# Substitutions in a nanobody against a cohesin domain-containing protein

The target was a cohesin domain-containing protein from unclassified Gemmatimonadota.

Target sequence: MTMNAIRLTTLCLALMGCQDEPAPVTGPTPPPVQQGVAAYITVDNLNAAPGQSVRVRVEVQVGAQQNFKVGSYTGRLRFDPGKLEYKQENAINDGLRVANPLGAAHGEIRFAGASAMGFTTLVLYDGTFQVKAAGYAQGMQLTMEELSAALSLQNLQSQVRVNSQVFLSRTANH

Starting nanobody, numbered sequentially: QVQLVESGGGLVQVGGSLRLSCVVSGSISNIGIIGWYRQAPGKRREMVADILFNGSSDYAGSVKGRFTISRDNAKKTSYLQMNNVKPEDTGVYYCRLLLFDSYWGQGTQVTVSS

Predicted complex (target, then binder):
Amino acid sequence: MTMNAIRLTTLCLALMGCQDEPAPVTGPTPPPVQQGVAAYITVDNLNAAPGQSVRVRVEVQVGAQQNFKVGSYTGRLRFDPGKLEYKQENAINDGLRVANPLGAAHGEIRFAGASAMGFTTLVLYDGTFQVKAAGYAQGMQLTMEELSAALSLQNLQSQVRVNSQVFLSRTANH
Amino acid sequence: QVQLVESGGGLVQVGGSLRLSCVVSGSISNIGIIGWYRQAPGKRREMVADILFNGSSDYAGSVKGRFTISRDNAKKTSYLQMNNVKPEDTGVYYCRLLLFDSYWGQGTQVTVSS
Repeated sequence: MTMNAIRLTTLCLALMGCQDEPAPVTGPTPPPVQQGVAAYITVDNLNAAPGQSVRVRVEVQVGAQQNFKVGSYTGRLRFDPGKLEYKQENAINDGLRVANPLGAAHGEIRFAGASAMGFTTLVLYDGTFQVKAAGYAQGMQLTMEELSAALSLQNLQSQVRVNSQVFLSRTANH
Repeated sequence: QVQLVESGGGLVQVGGSLRLSCVVSGSISNIGIIGWYRQAPGKRREMVADILFNGSSDYAGSVKGRFTISRDNAKKTSYLQMNNVKPEDTGVYYCRLLLFDSYWGQGTQVTVSS
């Protein structure tokens, strides 16, 4: 059971009408990163209907050959305001984080974070949006303005690669 | 545009106390993260503490329990209270504002003498 499917499946079993919302559909996952930092956007639903909510996250992978944690970052998430309406930032209990939604009506959220000993999570931003139209994922863009390592404070901006593809969110760990 | 000015540095005896201030000026809101960093001669700059606009804070292990970061959003000022200072606290202390760019102050010298 996935986090979204667990909640919906549980409610649906209680209400008898729940034959929808099966286990999360598979979708493209980011390829492994060898060096540097990959940054990308994920959504919990690539095909949500108008009126439904979608969770949009900014995630990173630190390359397998790297030996650091992210210590600070800034970035911006851009989207089509005709297709998505920003609703709220969701809390992530790891480090200090802030988002500036003042540009959301024009399709931009700016975000930042800092952690003295380094972030333990791979999610840099998590927000809830309401879908206004189909095709909302294809227009989303991520810019990482800064990213620095914890402890060493090494500026890693030149090593950050933003993947333009929007991926389906997973609770995959391992 | 955005300027950060540190003050309050100086000479302090081992075990003493000192309070640093960082004033943020320019046309920027009070949102963001203010951090304090330090650099001793010949060493890399290191993080000391940071604070979010709502008062949530984070500390490097070497200063936790001895230093306290705070901020006054109305005055656009962050404070670093340094207690029980040690010789290894000697260095130039910088403040930083982090939102979608980094802005740094010019630094204030702290010298711990025994």

Every structure and outcome here reflects how a prediction model saw the interface, and nothing was measured.

## Isoleucine 31 to lysine, aspartate 58 to glutamate

We began with two substitutions. In CDR1, Ile31 grazed target Asn100; in CDR2, Asp58 lay against target Leu96 and hydrogen-bonded to the target's Ala116 backbone.

The calculation favored this variant, which became the parent sequence. Lys31 made no steady contact, while Glu58 kept both interactions and added packing against target Gly95 and Ala116. Its extra reach may have helped, although neither substitution was tested alone.

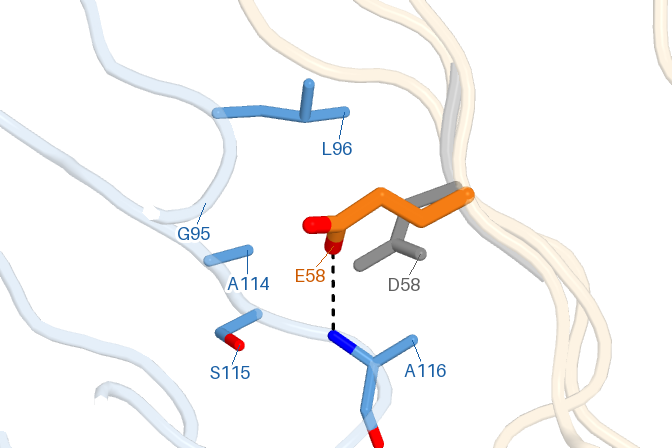
Aspartate 58 (gray) to glutamate (orange), with target Gly95, Leu96 and Ala116 in blue. Only one of the repeated predictions is pictured each time, with dashes for its possible hydrogen bonds; the text counts only contacts that most of the models share.

## Arginine 96 to glutamine

The binder's Arg96, in CDR3, hydrogen-bonded to target Ser72 and formed a salt bridge with target Glu146. Glutamine was predicted to weaken binding greatly. Shorter and uncharged, it found no lasting partner, and binder Ser102 also lost its hydrogen bond to Glu146. Arginine apparently anchored this polar patch.

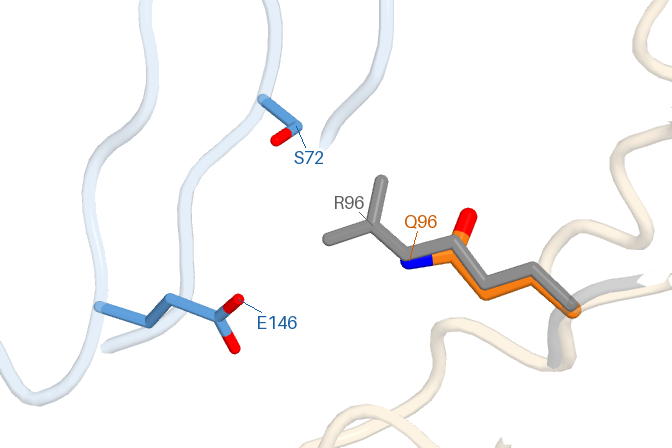
Arginine 96 to glutamine, beside target Ser72 and Glu146.

## Phenylalanine 53 to valine, serine 56 to asparagine

In CDR2, Phe53 brushed target Val98, and Ser56 target Leu96. Replacing both was disfavored by the calculation. Val53 had no steady contact and Asn56 remained peripheral, small differences that left the result unexplained.

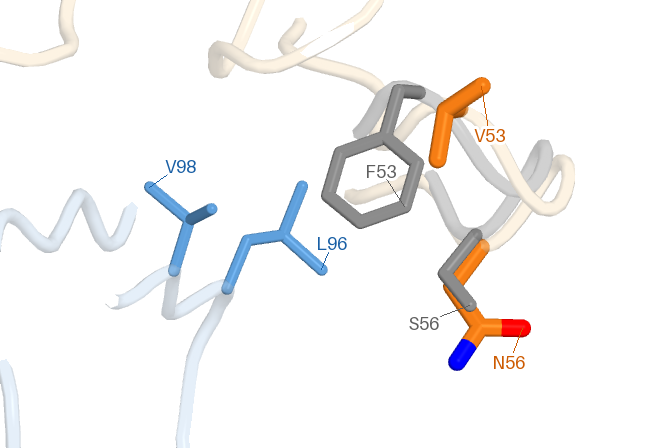
Phenylalanine 53 to valine and serine 56 to asparagine, near target Leu96 and Val98.

## Glutamate 58 to arginine

Binder Glu58 rested against target Gly95, Leu96 and Ala116, bonding to the last one's backbone. The calculation strongly disfavored arginine here. The nanobody could not be placed reliably, perhaps because a long, positive hydrogen-bond donor had replaced an acceptor.

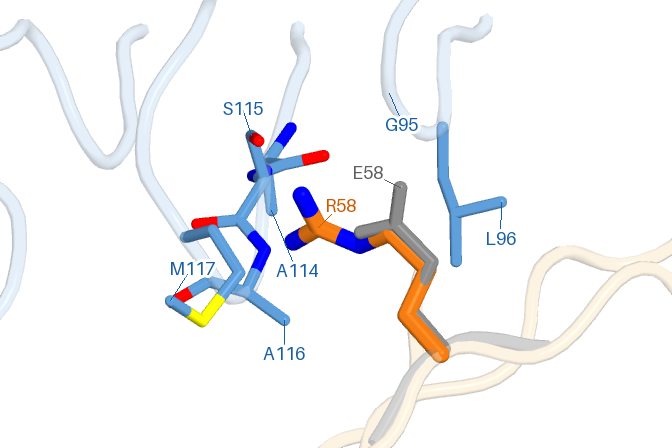
Glutamate 58 to arginine, overlaid on the parent's pose near target Gly95, Leu96 and Ala116.

## Leucine 52 to phenylalanine, serine 102 to threonine

Leu52 in CDR2 leaned on target Leu96, and Ser102 in CDR3 hydrogen-bonded to target Glu146. With both enlarged, predicted binding weakened sharply. No trustworthy arrangement emerged; either the ring or threonine's extra methyl could have caused crowding.

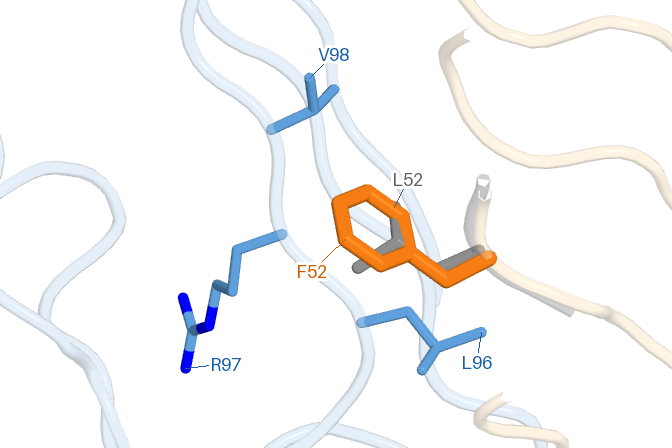
Leucine 52 to phenylalanine, with target Leu96, Arg97 and Val98.

## Leucine 52 to phenylalanine, phenylalanine 100 to glutamine

The same substitution beside target Leu96 now accompanied one in CDR3. There, binder Phe100 contacted target Asn100, Arg110 and Phe111, its backbone hydrogen-bonding to Arg110. The calculation heavily disfavored the pair and left the pose uncertain. Losing a broad aromatic surface was a plausible cause, but so was Phe52.

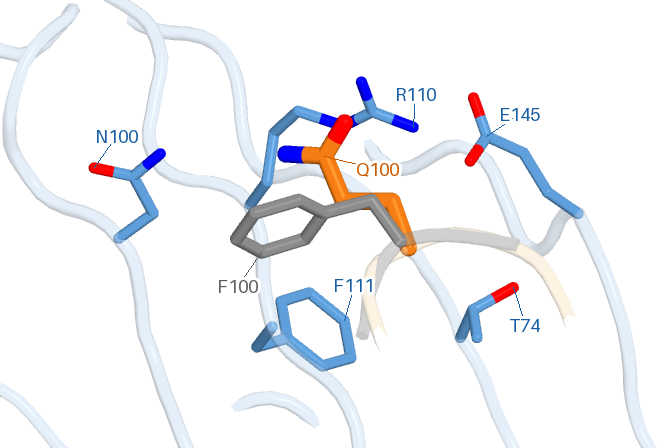
Phenylalanine 100 to glutamine, overlaid on the parent's pose near target Asn100, Arg110 and Phe111.

## Aspartate 50 to tryptophan, glutamate 58 to tyrosine

Both CDR2 acids touched target Leu96, and Glu58 also held the target's Ala116 backbone. Making both aromatic was predicted to weaken binding severely. Without a dependable pose, we could only suspect excess bulk or the missing carboxylate at 58.

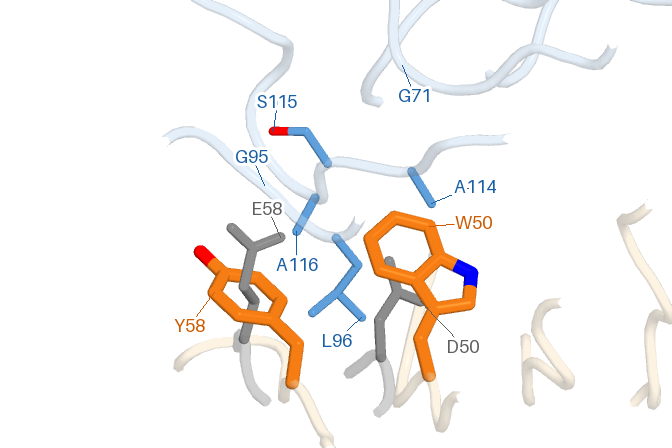
Aspartate 50 to tryptophan and glutamate 58 to tyrosine, around target Leu96 and Ala116.

## Glycine 32 to alanine, isoleucine 33 to lysine

In CDR1, Gly32 skimmed target Val98, while Ile33 nestled against target Leu96, Gly113 and Ala114. The double substitution was strongly disfavored by the calculation, which gave no convincing complex. Burying lysine's charge on this nonpolar patch was probably costly, though alanine might also have strained the loop.

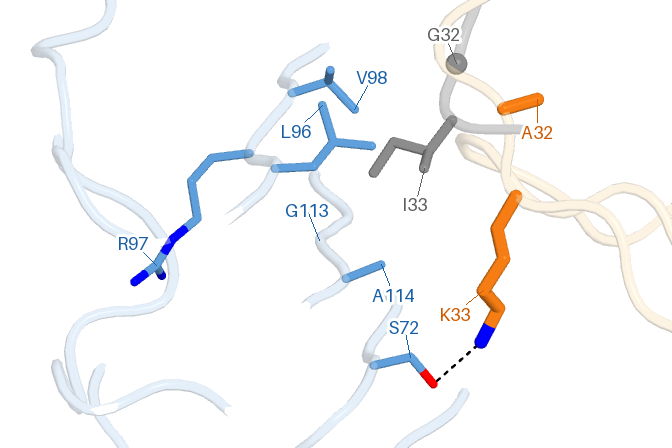
Glycine 32 to alanine and isoleucine 33 to lysine, near target Leu96, Val98, Gly113 and Ala114.

## Glutamate 58 to methionine, aspartate 101 to serine

Binder Glu58 bonded to target Ala116, whereas Asp101 in CDR3 only grazed target Thr74 and Glu146. This variant was predicted to bind far more weakly. Met58 packed against target Gly95, Leu96 and Ser115 without the hydrogen bond, and Ser101 brushed Thr74. Packing alone may have been insufficient at 58.

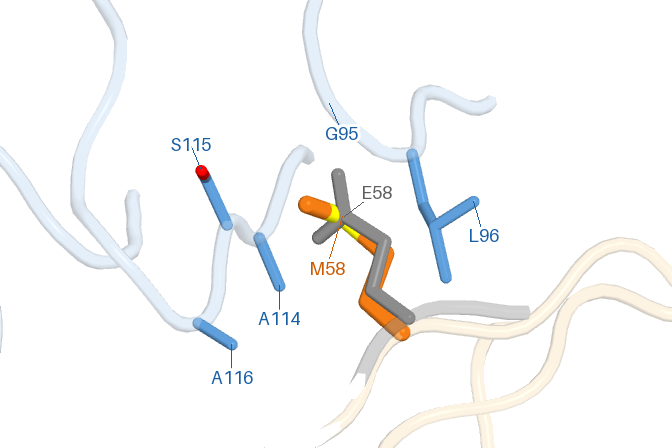
Glutamate 58 to methionine, with target Gly95, Leu96, Ser115 and Ala116.

## Aspartate 50 to tyrosine, aspartate 101 to asparagine

Binder Asp50 lay against target Leu96, and Asp101 lightly touched target Thr74 and Glu146. These substitutions were predicted to strengthen binding, and both entered the parent sequence.

Tyr50 covered target Ala114, Ser115 and Ala116, binder Ile33 gained target Val98, and Asn101 skirted target Arg110 and Glu145. The ring probably suited that stretch of small residues, but removing negative charge near the target's glutamates could also have helped.

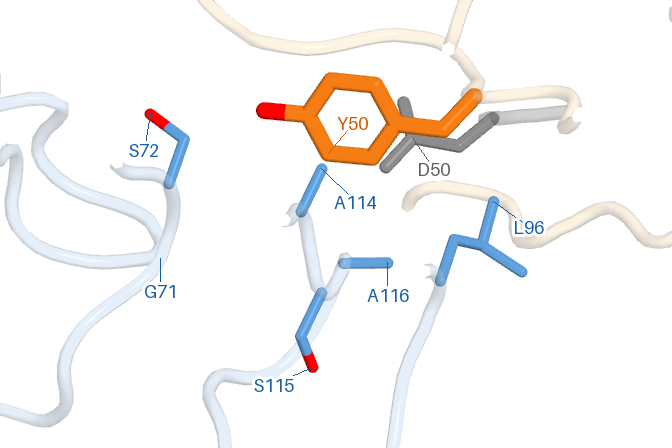
Aspartate 50 to tyrosine, beside target Leu96, Ala114, Ser115 and Ala116.

## Asparagine 101 to arginine

The binder's new Asn101 scarcely reached target Arg110 and Glu145. Arginine was favored by the calculation and joined the parent sequence. It only brushed target Thr74 and Glu146, but binder Ser102 gained a backbone hydrogen bond to Glu146. That bond, or general attraction to the acidic patch, may explain the gain.

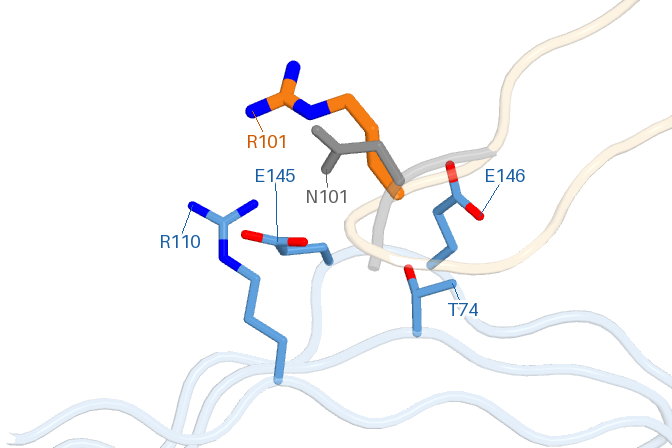
Asparagine 101 to arginine, with target Thr74, Arg110, Glu145 and Glu146.

## Isoleucine 33 to threonine, serine 57 to lysine

Binder Ile33 now touched target Leu96, Arg97, Val98, Gly113 and Ala114; Ser57 in CDR2 hardly met target Leu96. Predicted binding became much weaker, with no reliable placement. Small, polar threonine likely filled the patch poorly, although Lys57 could have contributed.

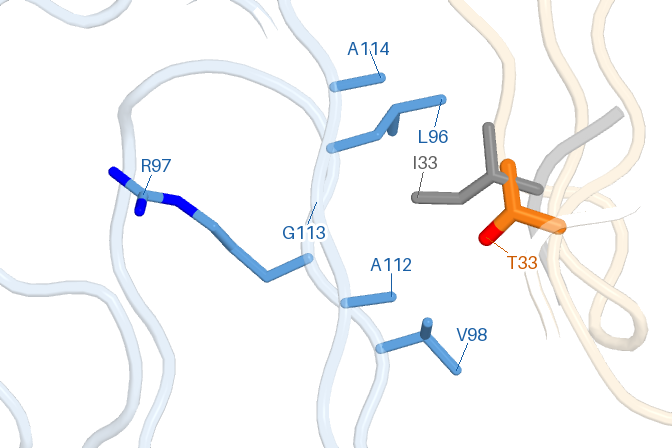
Isoleucine 33 to threonine, among target Leu96, Val98, Gly113 and Ala114.

## Glutamate 58 to leucine, arginine 96 to tyrosine

Binder Glu58 engaged the target's Ala116 backbone, and binder Arg96 engaged target Ser72 and Glu146. The calculation disfavored their replacement by a wide margin. The pose was unresolved, plausibly because two polar anchors had gone at once.

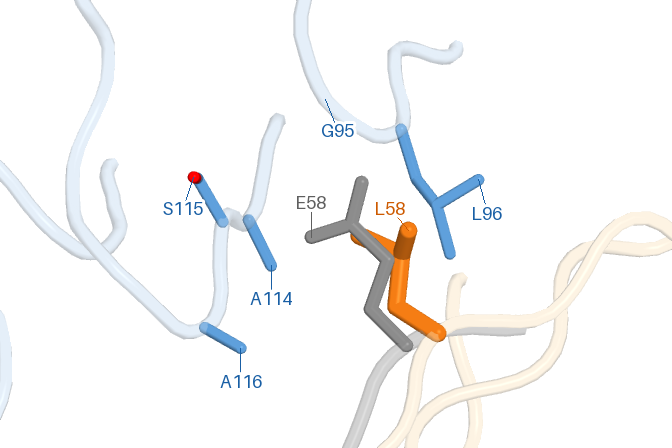
Glutamate 58 to leucine, near target Gly95, Leu96 and Ala116.

## Tyrosine 50 to phenylalanine, glutamate 58 to tyrosine

Binder Tyr50 spanned target Ala114 to Ala116, while Glu58 met target Leu96 and Ala116. The pair was predicted to weaken binding greatly. Both new rings touched target Leu96, but the Ala116 hydrogen bond vanished, and binder Ile33 traded target Leu96, Arg97 and Ala114 for Ala112. New packing elsewhere apparently did not compensate.

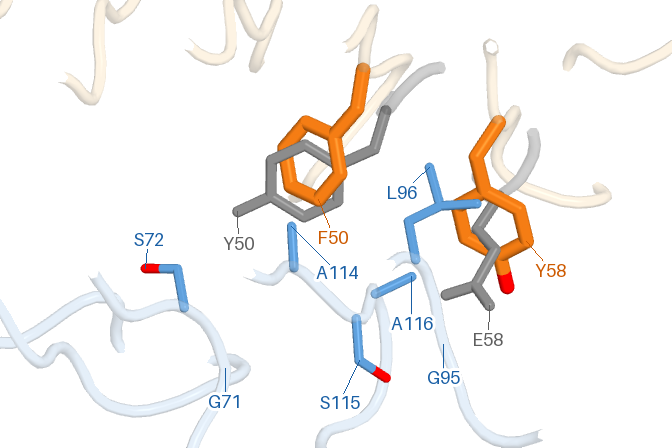
Tyrosine 50 to phenylalanine and glutamate 58 to tyrosine, with target Leu96 and Ala114 to Ala116.

## Tyrosine 50 to glycine

This variant removed only the binder's ring over target Ala114 to Ala116. The calculation disfavored it. Gly50 merely grazed target Leu96, and although binder Arg44, Met47 and Glu58 found new contacts, the result suggested that tyrosine's packing mattered.

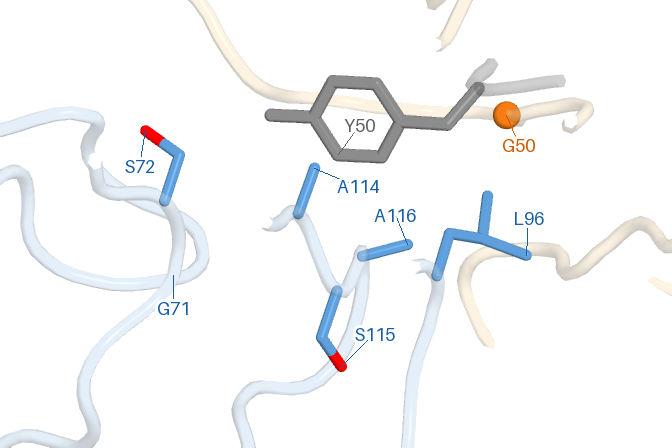
Tyrosine 50 to glycine, beside target Leu96 and Ala114 to Ala116.

## Serine 102 to histidine

Binder Ser102 hydrogen-bonded to target Glu146 through both backbone and side chain. Histidine was predicted to weaken binding. It rested against Glu146 with neither bond, implying that a small hydroxyl fitted the carboxylate better.

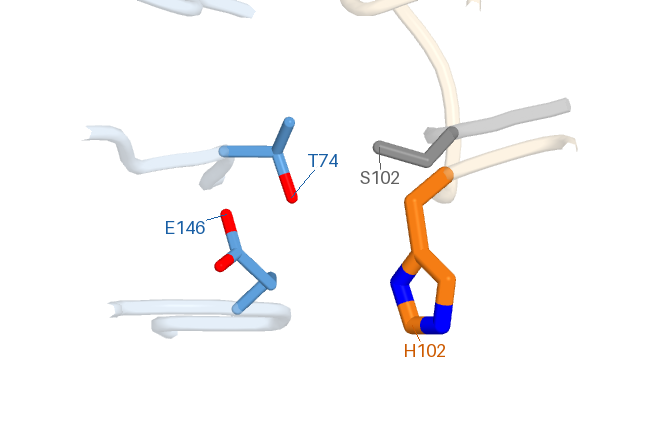
Serine 102 to histidine, with target Thr74 and Glu146.

## Leucine 52 to phenylalanine, glutamate 58 to aspartate

Both binder residues contacted target Leu96, and Glu58 also bonded to target Ala116. This variant was strongly disfavored by the calculation. Yet Phe52 spread across target Leu96, Arg97 and Val98, and Asp58 kept the hydrogen bond while losing Leu96. The contacts did not explain so large a drop.

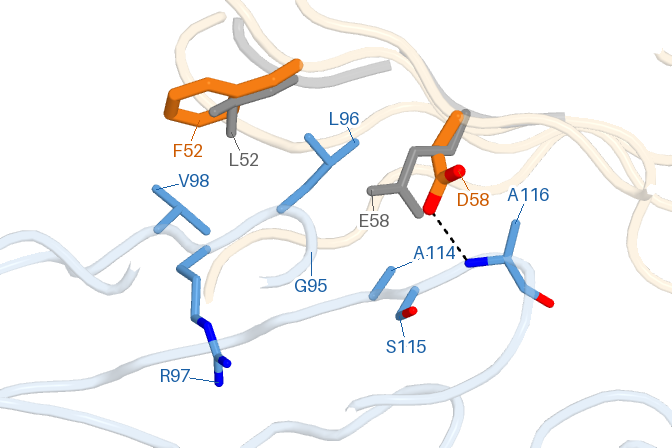
Leucine 52 to phenylalanine and glutamate 58 to aspartate, near target Leu96, Val98 and Ala116.

## What this target wants from a binder

The best design came from asparagine 101 to arginine. It carried Lys31, Tyr50, Glu58 and Arg101, had a confidently modelled interface, and was strongly favored over the start.

Final sequence: QVQLVESGGGLVQVGGSLRLSCVVSGSISNKGIIGWYRQAPGKRREMVAYILFNGSSEYAGSVKGRFTISRDNAKKTSYLQMNNVKPEDTGVYYCRLLLFRSYWGQGTQVTVSS

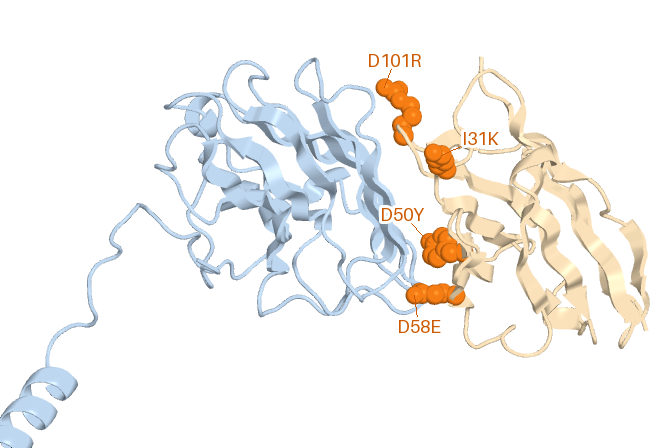
The final complex, with the target pale blue, the binder pale orange and substituted side chains as orange spheres.

The predictions favored a nonpolar center, with binder Ile33 and Leu52 against target Leu96 and Tyr50 across target Ala114 to Ala116. Binder Phe100 added packing against target Asn100 and Arg110. In the framework, Tyr37 and Arg45 met target Leu153 and Met47 met target Ala116, though these were never varied.

Around that center they favored specific polar partners: glutamate at binder position 58 for the target's Ala116 backbone, arginine at 96 for target Ser72 and Glu146, serine at 102 for the same glutamate, and a positive side chain nearby at 101.

They disfavored reversing the charge at 58, glutamine at 96, glycine at 50 and histidine at 102. Polar residues at 33, phenylalanine at 52 and hydrophobic or aromatic residues at 58 also looked worth avoiding, although each was only tried alongside another substitution.